# Nanobody substitutions against Dyadobacter immunity protein 53

A tryptophan on a β-strand marked the binding site on immunity protein 53 from Dyadobacter, offering a broad aromatic face on an otherwise largely acidic surface. All structures and binding effects described here, however plausible, were computed rather than measured.

Target sequence, possibly a single domain of the protein: MTLPQTYLQTGWGDSVDDVDMEDVSWAISETIEMDDEHGVFWVGIFVGDFEVTLEAKKDLTVTGIFNEDEDENVEAKFANWIEIEELYKVFLTKDFDQVRATLKAR

Starting nanobody (VHH) sequence: QWQLVESGGGLVQAGGSLRLSCTASGFWISVYMMGWYRQTAGNEREWVAFIAARNYTNYADSVKGRFTISRDNAKNTVYLQMNSLKPEDTAVYYCATRVTRKENRPRPDYYWGQGTPVTVSS

This is the structural model for those sequences.
């Protein structure tokens, strides 16, 4: 049994594996239509024994969960979904340092 | 092949508690959302609860405050703690995962266990 490299999960009950930007764009579109309770999605990437997760909420809050030591959550509020989508592109390239820096700079 | 096996069902008096378990094989429950559903004879399956990334959980209104979904990723097992049980909670309980595969997007597929019966007597 092997782990898929990436996953996407939603606050309304959907799961996707082998994630690409079409999946992210779909999740953004659906999140915009959801109420606040359900308007959230997560993309996770497995790196060896560790998992890195990027959470996005309808209110444009994005949280990076960098679980190398479980204490490295970084949260930021974005101006729009275009900026959030660009962050997910960087995230899917596994440039976690850039994702962390972007979140911290906001 | 993906399999889900429920256990822990049985007969209990109203006001009592039961803990259901669902062990997965063929896939990791950390990757996919996991849910509990229930079905009474002659009716459609009713969603009960799901658990997602970062332990995000949600519940049907009829069970909020009484049922708790949880998981143990190391055991590849999902739980449903059912407290303050009522006769109307009588059903066959199923765990399931709903997945949209890349080749079948946007069509989701469900993978179901065989169910564990729960009877709540008055």
């Amino acid at each position: 049994m092997t782990l898929p490299q990436t996953y996407l999960q939603t606050g309304w009950g959907d799961s996707v594996d082998d994630v690409d930007m079409e999946d992210v764009s779909w999740a953004i579109s659906e999140t915009i239509e959801m109420d606040d309770e359900h308007g959230v999605f997560w993309v996770g990437i497995f790196v060896g024994d560790f998992e890195v997760t990027l959470e996005a909420k309808k209110d444009l809050t994005v949280t990076g969960i960098f679980n190398e030591d479980e204490d490295e959550n970084v949260e930021a509020k974005f101006a729009n979904w275009i900026e959030i989508e660009e962050l997910y592109k960087v995230f899917l390239t596994k440039d976690f340092d850039q994702v962390r820096a972007t979140l911290k700079a906001r | 092949q993906w399999q889900l096996v429920e256990s822990g069902g049985g007969l209990v008096q109203a006001g009592g508690s039961l803990r259901l378990s669902c062990t997965a094989s063929g896939f990791w429950i950390s990757v996919y959302m996991m849910g509990w559903y229930r079905q009474t004879a002659g009716n459609e399956r009713e969603w009960v609860a799901f658990i997602a990334a970062r332990n995000y959980t949600n519940y049907a209104d009829s069970v909020k405050g009484r049922f708790t979904i949880s998981r143990d990723n190391a055991k590849n097992t999902v739980y449903l703690q059912m407290n303050s049980l009522k006769p109307e909670d009588t059903a066959v309980y199923y765990c399931a995962t709903r997945v949209t595969r890349k080749e079948n997007r946007p069509r989701p597929d469900y993978y179901w266990g065989q169910g564990t019966p729960v009877t709540v007597s008055s």

Residues were numbered sequentially along each chain, without an antibody scheme. In the starting model, the binder's CDR2 covered that tryptophan, target W42. CDR1 lay against the target's N-terminal region, while CDR3 paired with the backbone of target S15 and reached several aspartates.

## 1. S30→R

With S30→R adopted, the target was predicted to be held more tightly than by the starting design. In CDR1, serine had offered only a backbone hydrogen bond to target Q9. Arginine kept that bond, lay against target F46 and formed a salt bridge with E51. Its reach may have helped, though this comparison could not separate packing from charge. The substitution was carried forward.

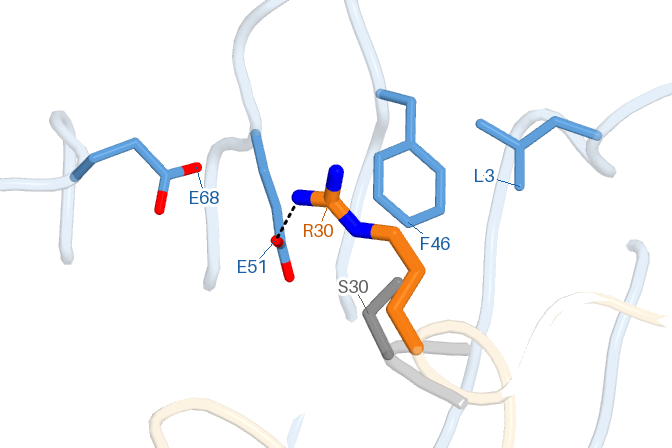
S30→R beside target L3, F46, E51 and E68, with the old side chain gray, the new one orange and target residues blue. Dashes in these pictures mark polar contacts in a single prediction; the text follows the consensus of the predictions, so the two can differ.

## 2. N58→R

For N58→R, predicted affinity was similar to that of the best design so far. This CDR2 asparagine had hydrogen-bonded to target E37, and arginine instead rested against that glutamate and formed a salt bridge. Exchanging one polar interaction for another apparently brought little, perhaps because charged groups are costly to take out of water. N58 stayed.

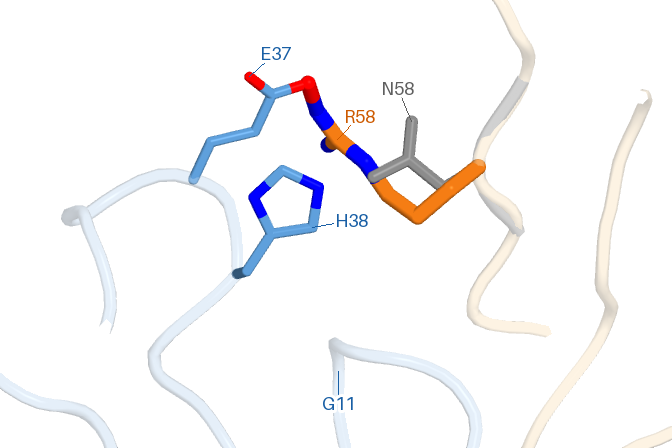
N58→R with target G11, E37 and H38.

## 3. R54→Y

Set against the best design so far, R54→Y was inferior in modelled binding. The CDR2 arginine had contacted target E51, T53 and I65, hydrogen-bonding to T53 and to the backbone of the other two. Tyrosine kept the T53 bond and lay against target W42, T53 and I65, but the backbone bonds disappeared. Their loss, or that of the positive charge, probably outweighed new packing by binder V31, F50 and V99. R54 was retained.

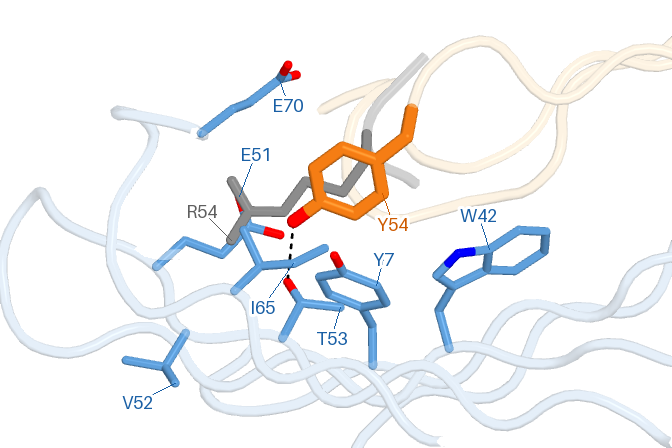
R54→Y among target residues including W42, E51, T53 and I65.

## 4. T100→F

Had T100→F been adopted, the expected hold on the target would have been about the same. Both CDR3 residues bonded backbone to backbone with target S15. Phenylalanine exchanged threonine's hydrogen bond to target D14 for packing against D14 and W26, and binder F50 gained contact with target G13. The trade appeared even, and T100 remained.

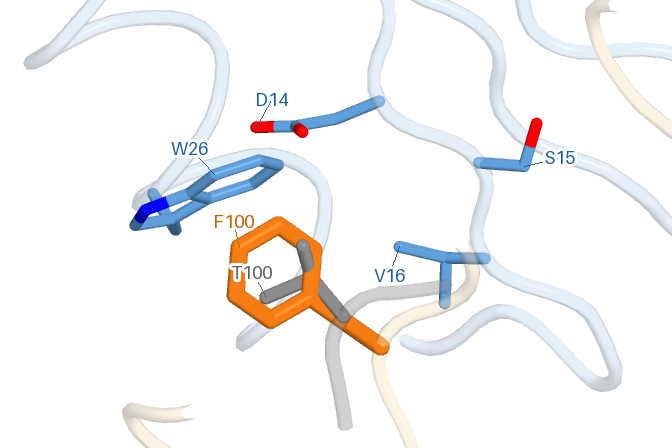
T100→F with target D14, S15, V16 and W26.

## 5. Y32→L

Variant Y32→L had lower predicted affinity than the best design so far. The CDR1 tyrosine had rested against target S15 and D17 and hydrogen-bonded to D17. Leucine, shorter and without a hydroxyl, only grazed target Q9 and S15.

Elsewhere, binder R30 switched its salt bridge from target E51 to D49, and binder V31 gained contact with target Y7. Binder F50 and A52 lost their respective contacts with target G11 and W42. Tyrosine plausibly both gripped the strand and helped seat the binder, and it was kept.

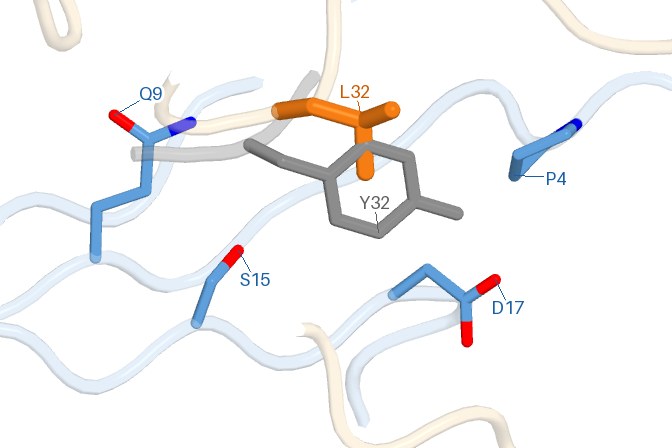
Y32→L beside target P4, Q9, S15 and D17.

## 6. F50→L

Compared with the best design so far, F50→L showed superior computed binding. The CDR2 phenylalanine had pressed against target G11, whereas leucine only brushed G11, W12 and G13. Farther away, binder V99 gained contact with target S15, and binder R105 gained packing and a salt bridge with target E22. The local contacts did not explain the gain, although a smaller side chain may have let CDR3 settle more favorably. L50 was carried forward with R30.

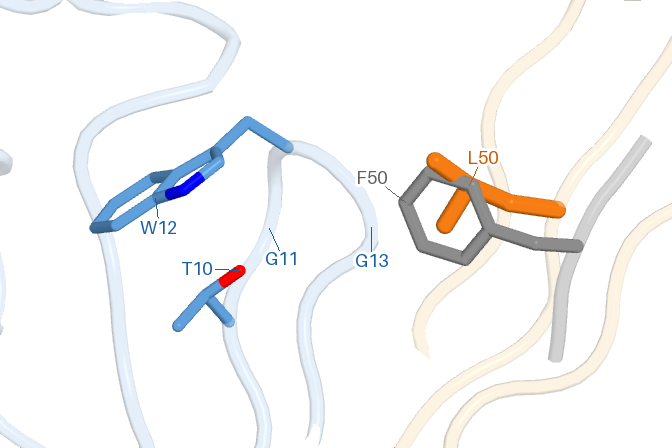
F50→L with target T10, G11, W12 and G13.

## 7. M33→V

With M33→V in place, the target was expected to be held more tightly than by the best design so far. In CDR1, methionine had lain against target G13 and D14. Valine contacted target Q9 and G13 and preserved the backbone hydrogen bond to S15. A compact, β-branched residue favors an extended backbone and has less flexibility to lose on binding, which may have suited this spot. V33 joined R30 and L50.

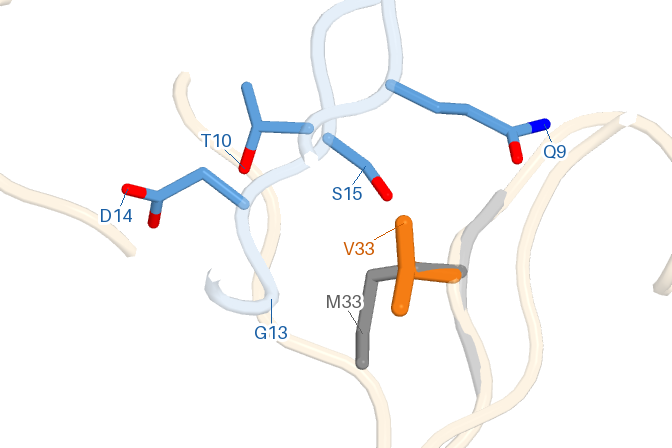
M33→V near target Q9, T10, G13, D14 and S15.

## 8. R98→Q

Predicted affinity for R98→Q was similar to that of the best design so far. The CDR3 arginine had formed a salt bridge with target D14 and a hydrogen bond to the W12 backbone. Glutamine hydrogen-bonded to target D14 and the G13 backbone, keeping the main-chain pairing with S15. Neutral bonds seemed sufficient, even though binder L50 lost contact with target W12, and binder R54 with target W42 and E55. R98 stayed.

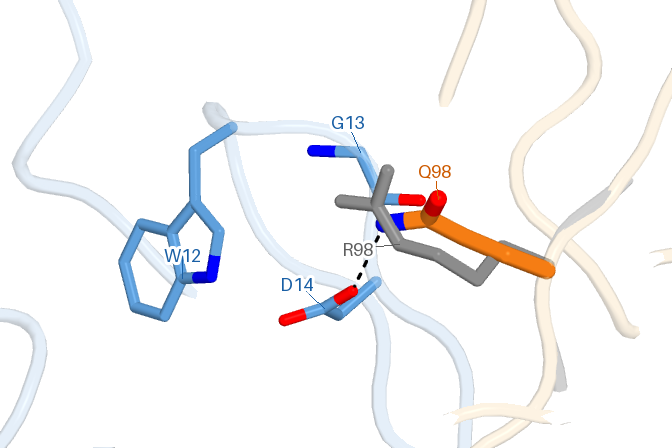
R98→Q with target W12, G13 and D14.

## 9. R30→N

Set against the best design so far, R30→N was indistinguishable in modelled binding. Asparagine kept the backbone hydrogen bond to target Q9 but gave up the salt bridge with E51. That bridge was therefore dispensable in this background and a doubtful explanation for arginine's earlier advantage over serine. The contacts did not reveal why asparagine did as well. R30 was retained.

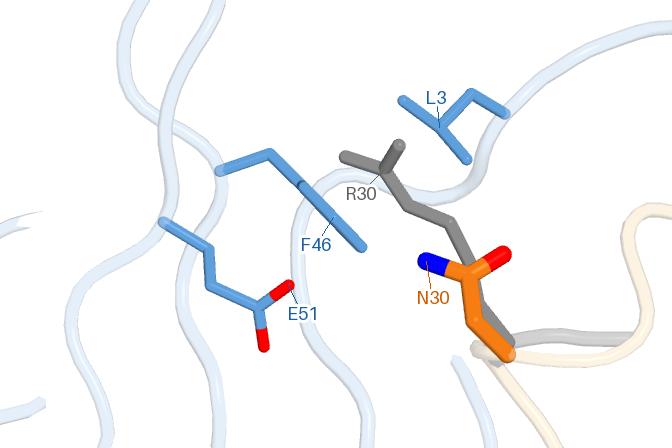
R30→N beside target L3, F46 and E51.

## 10. R101→I

Had R101→I been adopted, the target would have been held about equally tightly, by prediction. The CDR3 arginine had formed a salt bridge with target D17, while isoleucine found no lasting partner. The ion pair apparently contributed little overall, as often happens where water competes for both charges. R101 remained.

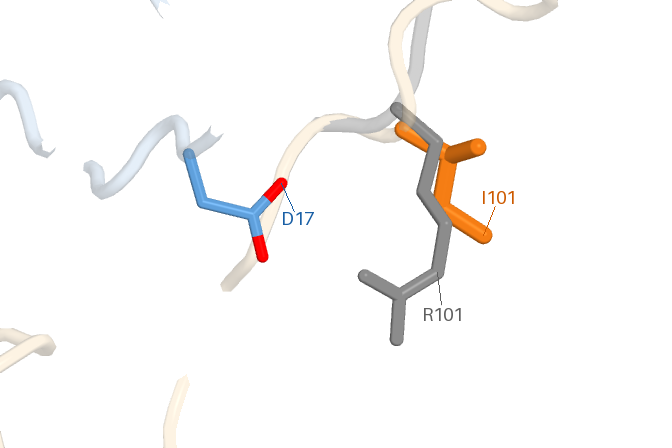
R101→I with target D17.

## 11. R98→K

Variant R98→K roughly matched the best design so far in computed affinity. Lysine preserved the salt bridge with target D14 and the backbone pairing with S15, and it leaned on D14, but the bond to the target W12 backbone was lost. Arginine, glutamine and lysine all engaged D14 and S15, suggesting that these shared contacts counted for more than charge. R98 was kept.

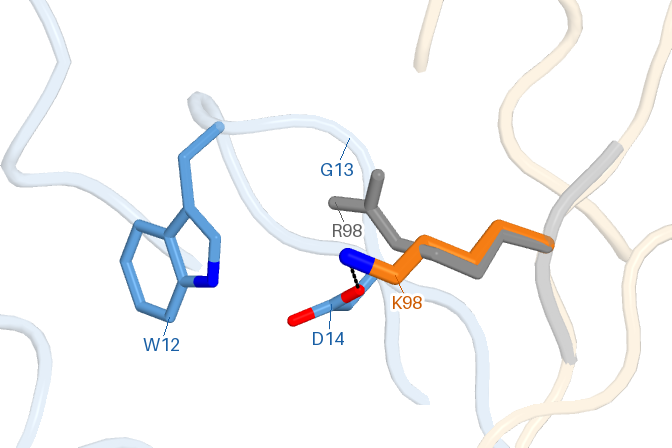
R98→K near target W12, G13 and D14.

## 12. N58→L

When N58→L was compared with the best design so far, predicted binding was much the same. Asparagine had hydrogen-bonded to target E37 and H38. Leucine simply rested against both, and binder L50 lost its contact with target W12. With neutral polar, charged and hydrophobic residues all faring alike, position 58 appeared permissive. N58 stayed.

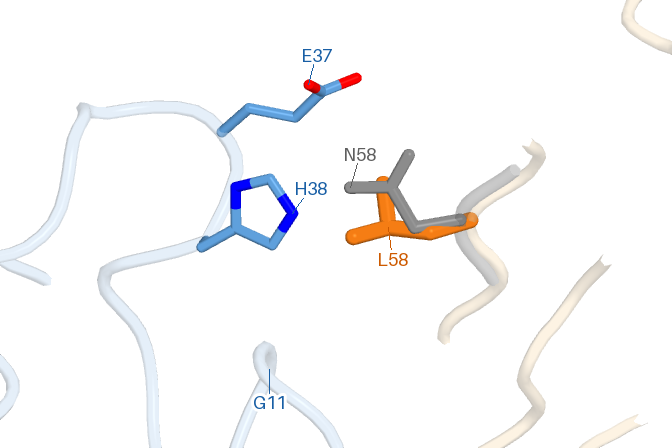
N58→L with target G11, E37 and H38.

## 13. A52→H

With A52→H, the target was predicted to be held far more weakly than by the best design so far. The small CDR2 alanine had sat against target W42. Histidine still touched W42, adding contact with target G11 and a hydrogen bond to the T10 backbone.

However, binder R30 lost its backbone bond to target Q9, and binder L50 and Y56 lost contact with target W12 and G11, respectively. The ring probably acted as a wedge, making contacts of its own while displacing the surrounding interface. A52 was retained.

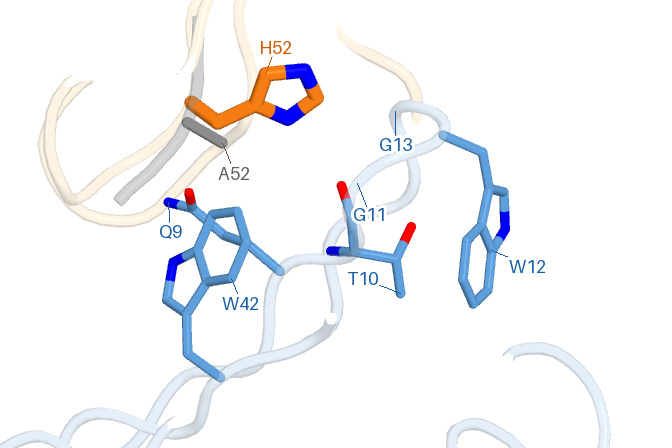
A52→H beside target Q9 through G13 and W42.

## 14. R101→M

For R101→M, expected affinity was similar to that of the best design so far. Like isoleucine, methionine gave up the salt bridge with target D17 and made no persistent contact. The agreement between a branched and a flexible hydrophobic residue supported the inference that this bridge was optional. R101 stayed.

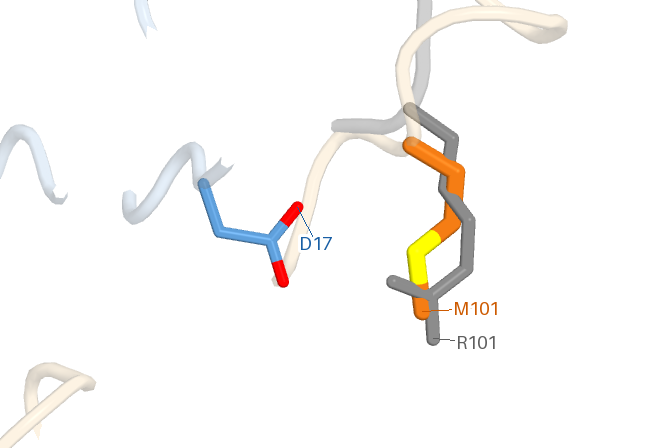
R101→M with target D17.

## 15. R54→K

Set against the best design so far, R54→K showed comparable modelled binding. In this background, arginine lay against target W42 and I65 and formed salt bridges with E55 and E70. Lysine contacted target T53 and I65, hydrogen-bonded to T53 and paired with E51, while binder K102 gained a salt bridge with target D23. Given the tyrosine result, a flexible cation seemed to matter more than any particular acidic partner. R54 remained.

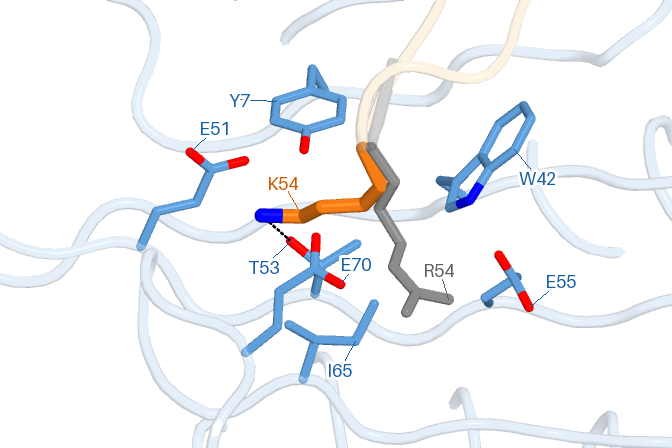
R54→K among target residues including W42, E51, T53, E55, I65 and E70.

## 16. W28→I

Had W28→I been adopted, the predicted hold on the target would have been essentially unchanged. Both CDR1 side chains rested against target M1 and L3, so a smaller hydrophobic group appeared adequate there. Binder R105 meanwhile traded its contacts with target E22 for a hydrogen bond to the D17 backbone. W28 was kept.

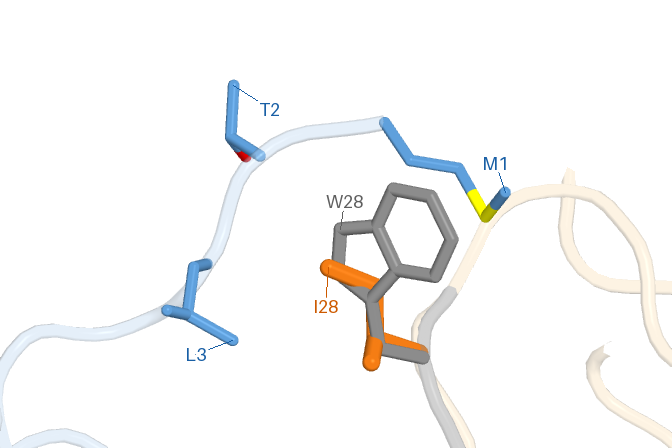
W28→I with target M1, T2 and L3.

## 17. Y56→I

Variant Y56→I had lower computed affinity than the best design so far. The CDR2 tyrosine had spanned target G11, V40 and W42 and hydrogen-bonded to the E37 backbone. Isoleucine reached only W42, and binder N58 also lost its packing and hydrogen bond with target E37. Hydrophobicity alone apparently could not replace a broad ring with a polar tip. Y56 was retained.

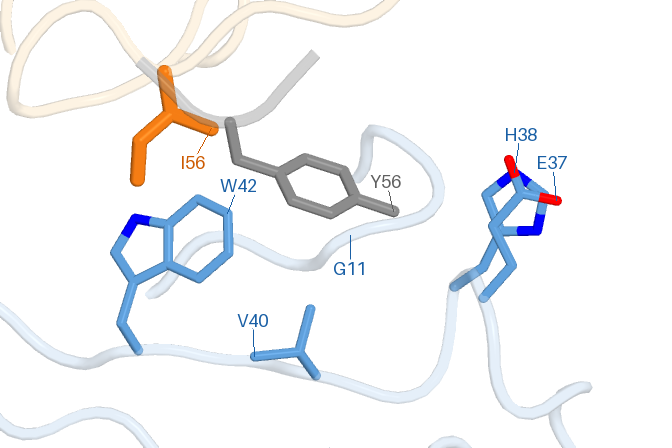
Y56→I beside target G11, E37, H38, V40 and W42.

## The best design overall

The highest-ranked variant carried S30→R + M33→V + F50→L. Its predicted binding was far better than that of the starting design, and its interface was modelled with confidence.

Final sequence: QWQLVESGGGLVQAGGSLRLSCTASGFWIRVYVMGWYRQTAGNEREWVALIAARNYTNYADSVKGRFTISRDNAKNTVYLQMNSLKPEDTAVYYCATRVTRKENRPRPDYYWGQGTPVTVSS

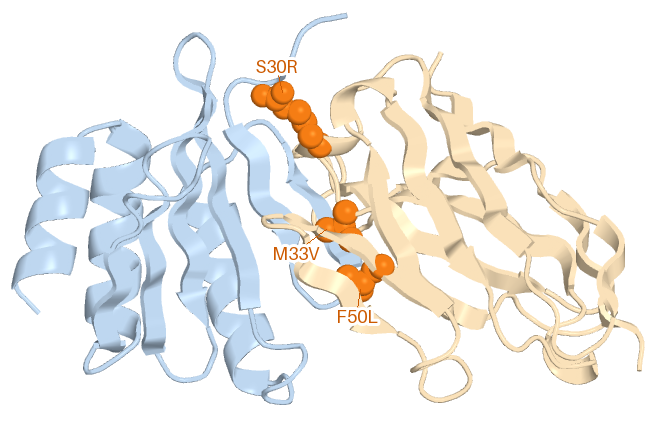
The whole final complex, with the target pale blue, the binder pale orange and the side chains from S30→R + M33→V + F50→L as orange spheres.

## What the predictions favored

Around target W42, the predictions favored a small residue at binder position 52, tyrosine at 56 and a flexible cation, arginine or lysine, at 54. Along the target stretch from Q9 to D17, they favored tyrosine at binder position 32, valine over methionine at 33 and leucine over phenylalanine at 50. Backbone hydrogen bonds ran through this region, from binder positions 30, 31 and 53 to target Q9, and from 33, 98 and 100 to target S15.

Despite the target's acidity, positive charge was often optional. At binder position 30, arginine was preferred to serine, but asparagine later matched it. Position 98 accepted charged or neutral partners for target D14, position 28 accepted a smaller hydrophobic residue, and positions 58 and 101 tolerated every replacement tried.

The predictions argued most strongly against bulk at binder position 52. They also disfavored aliphatic replacements for the tyrosines at 32 and 56, and tyrosine in place of the cation at 54.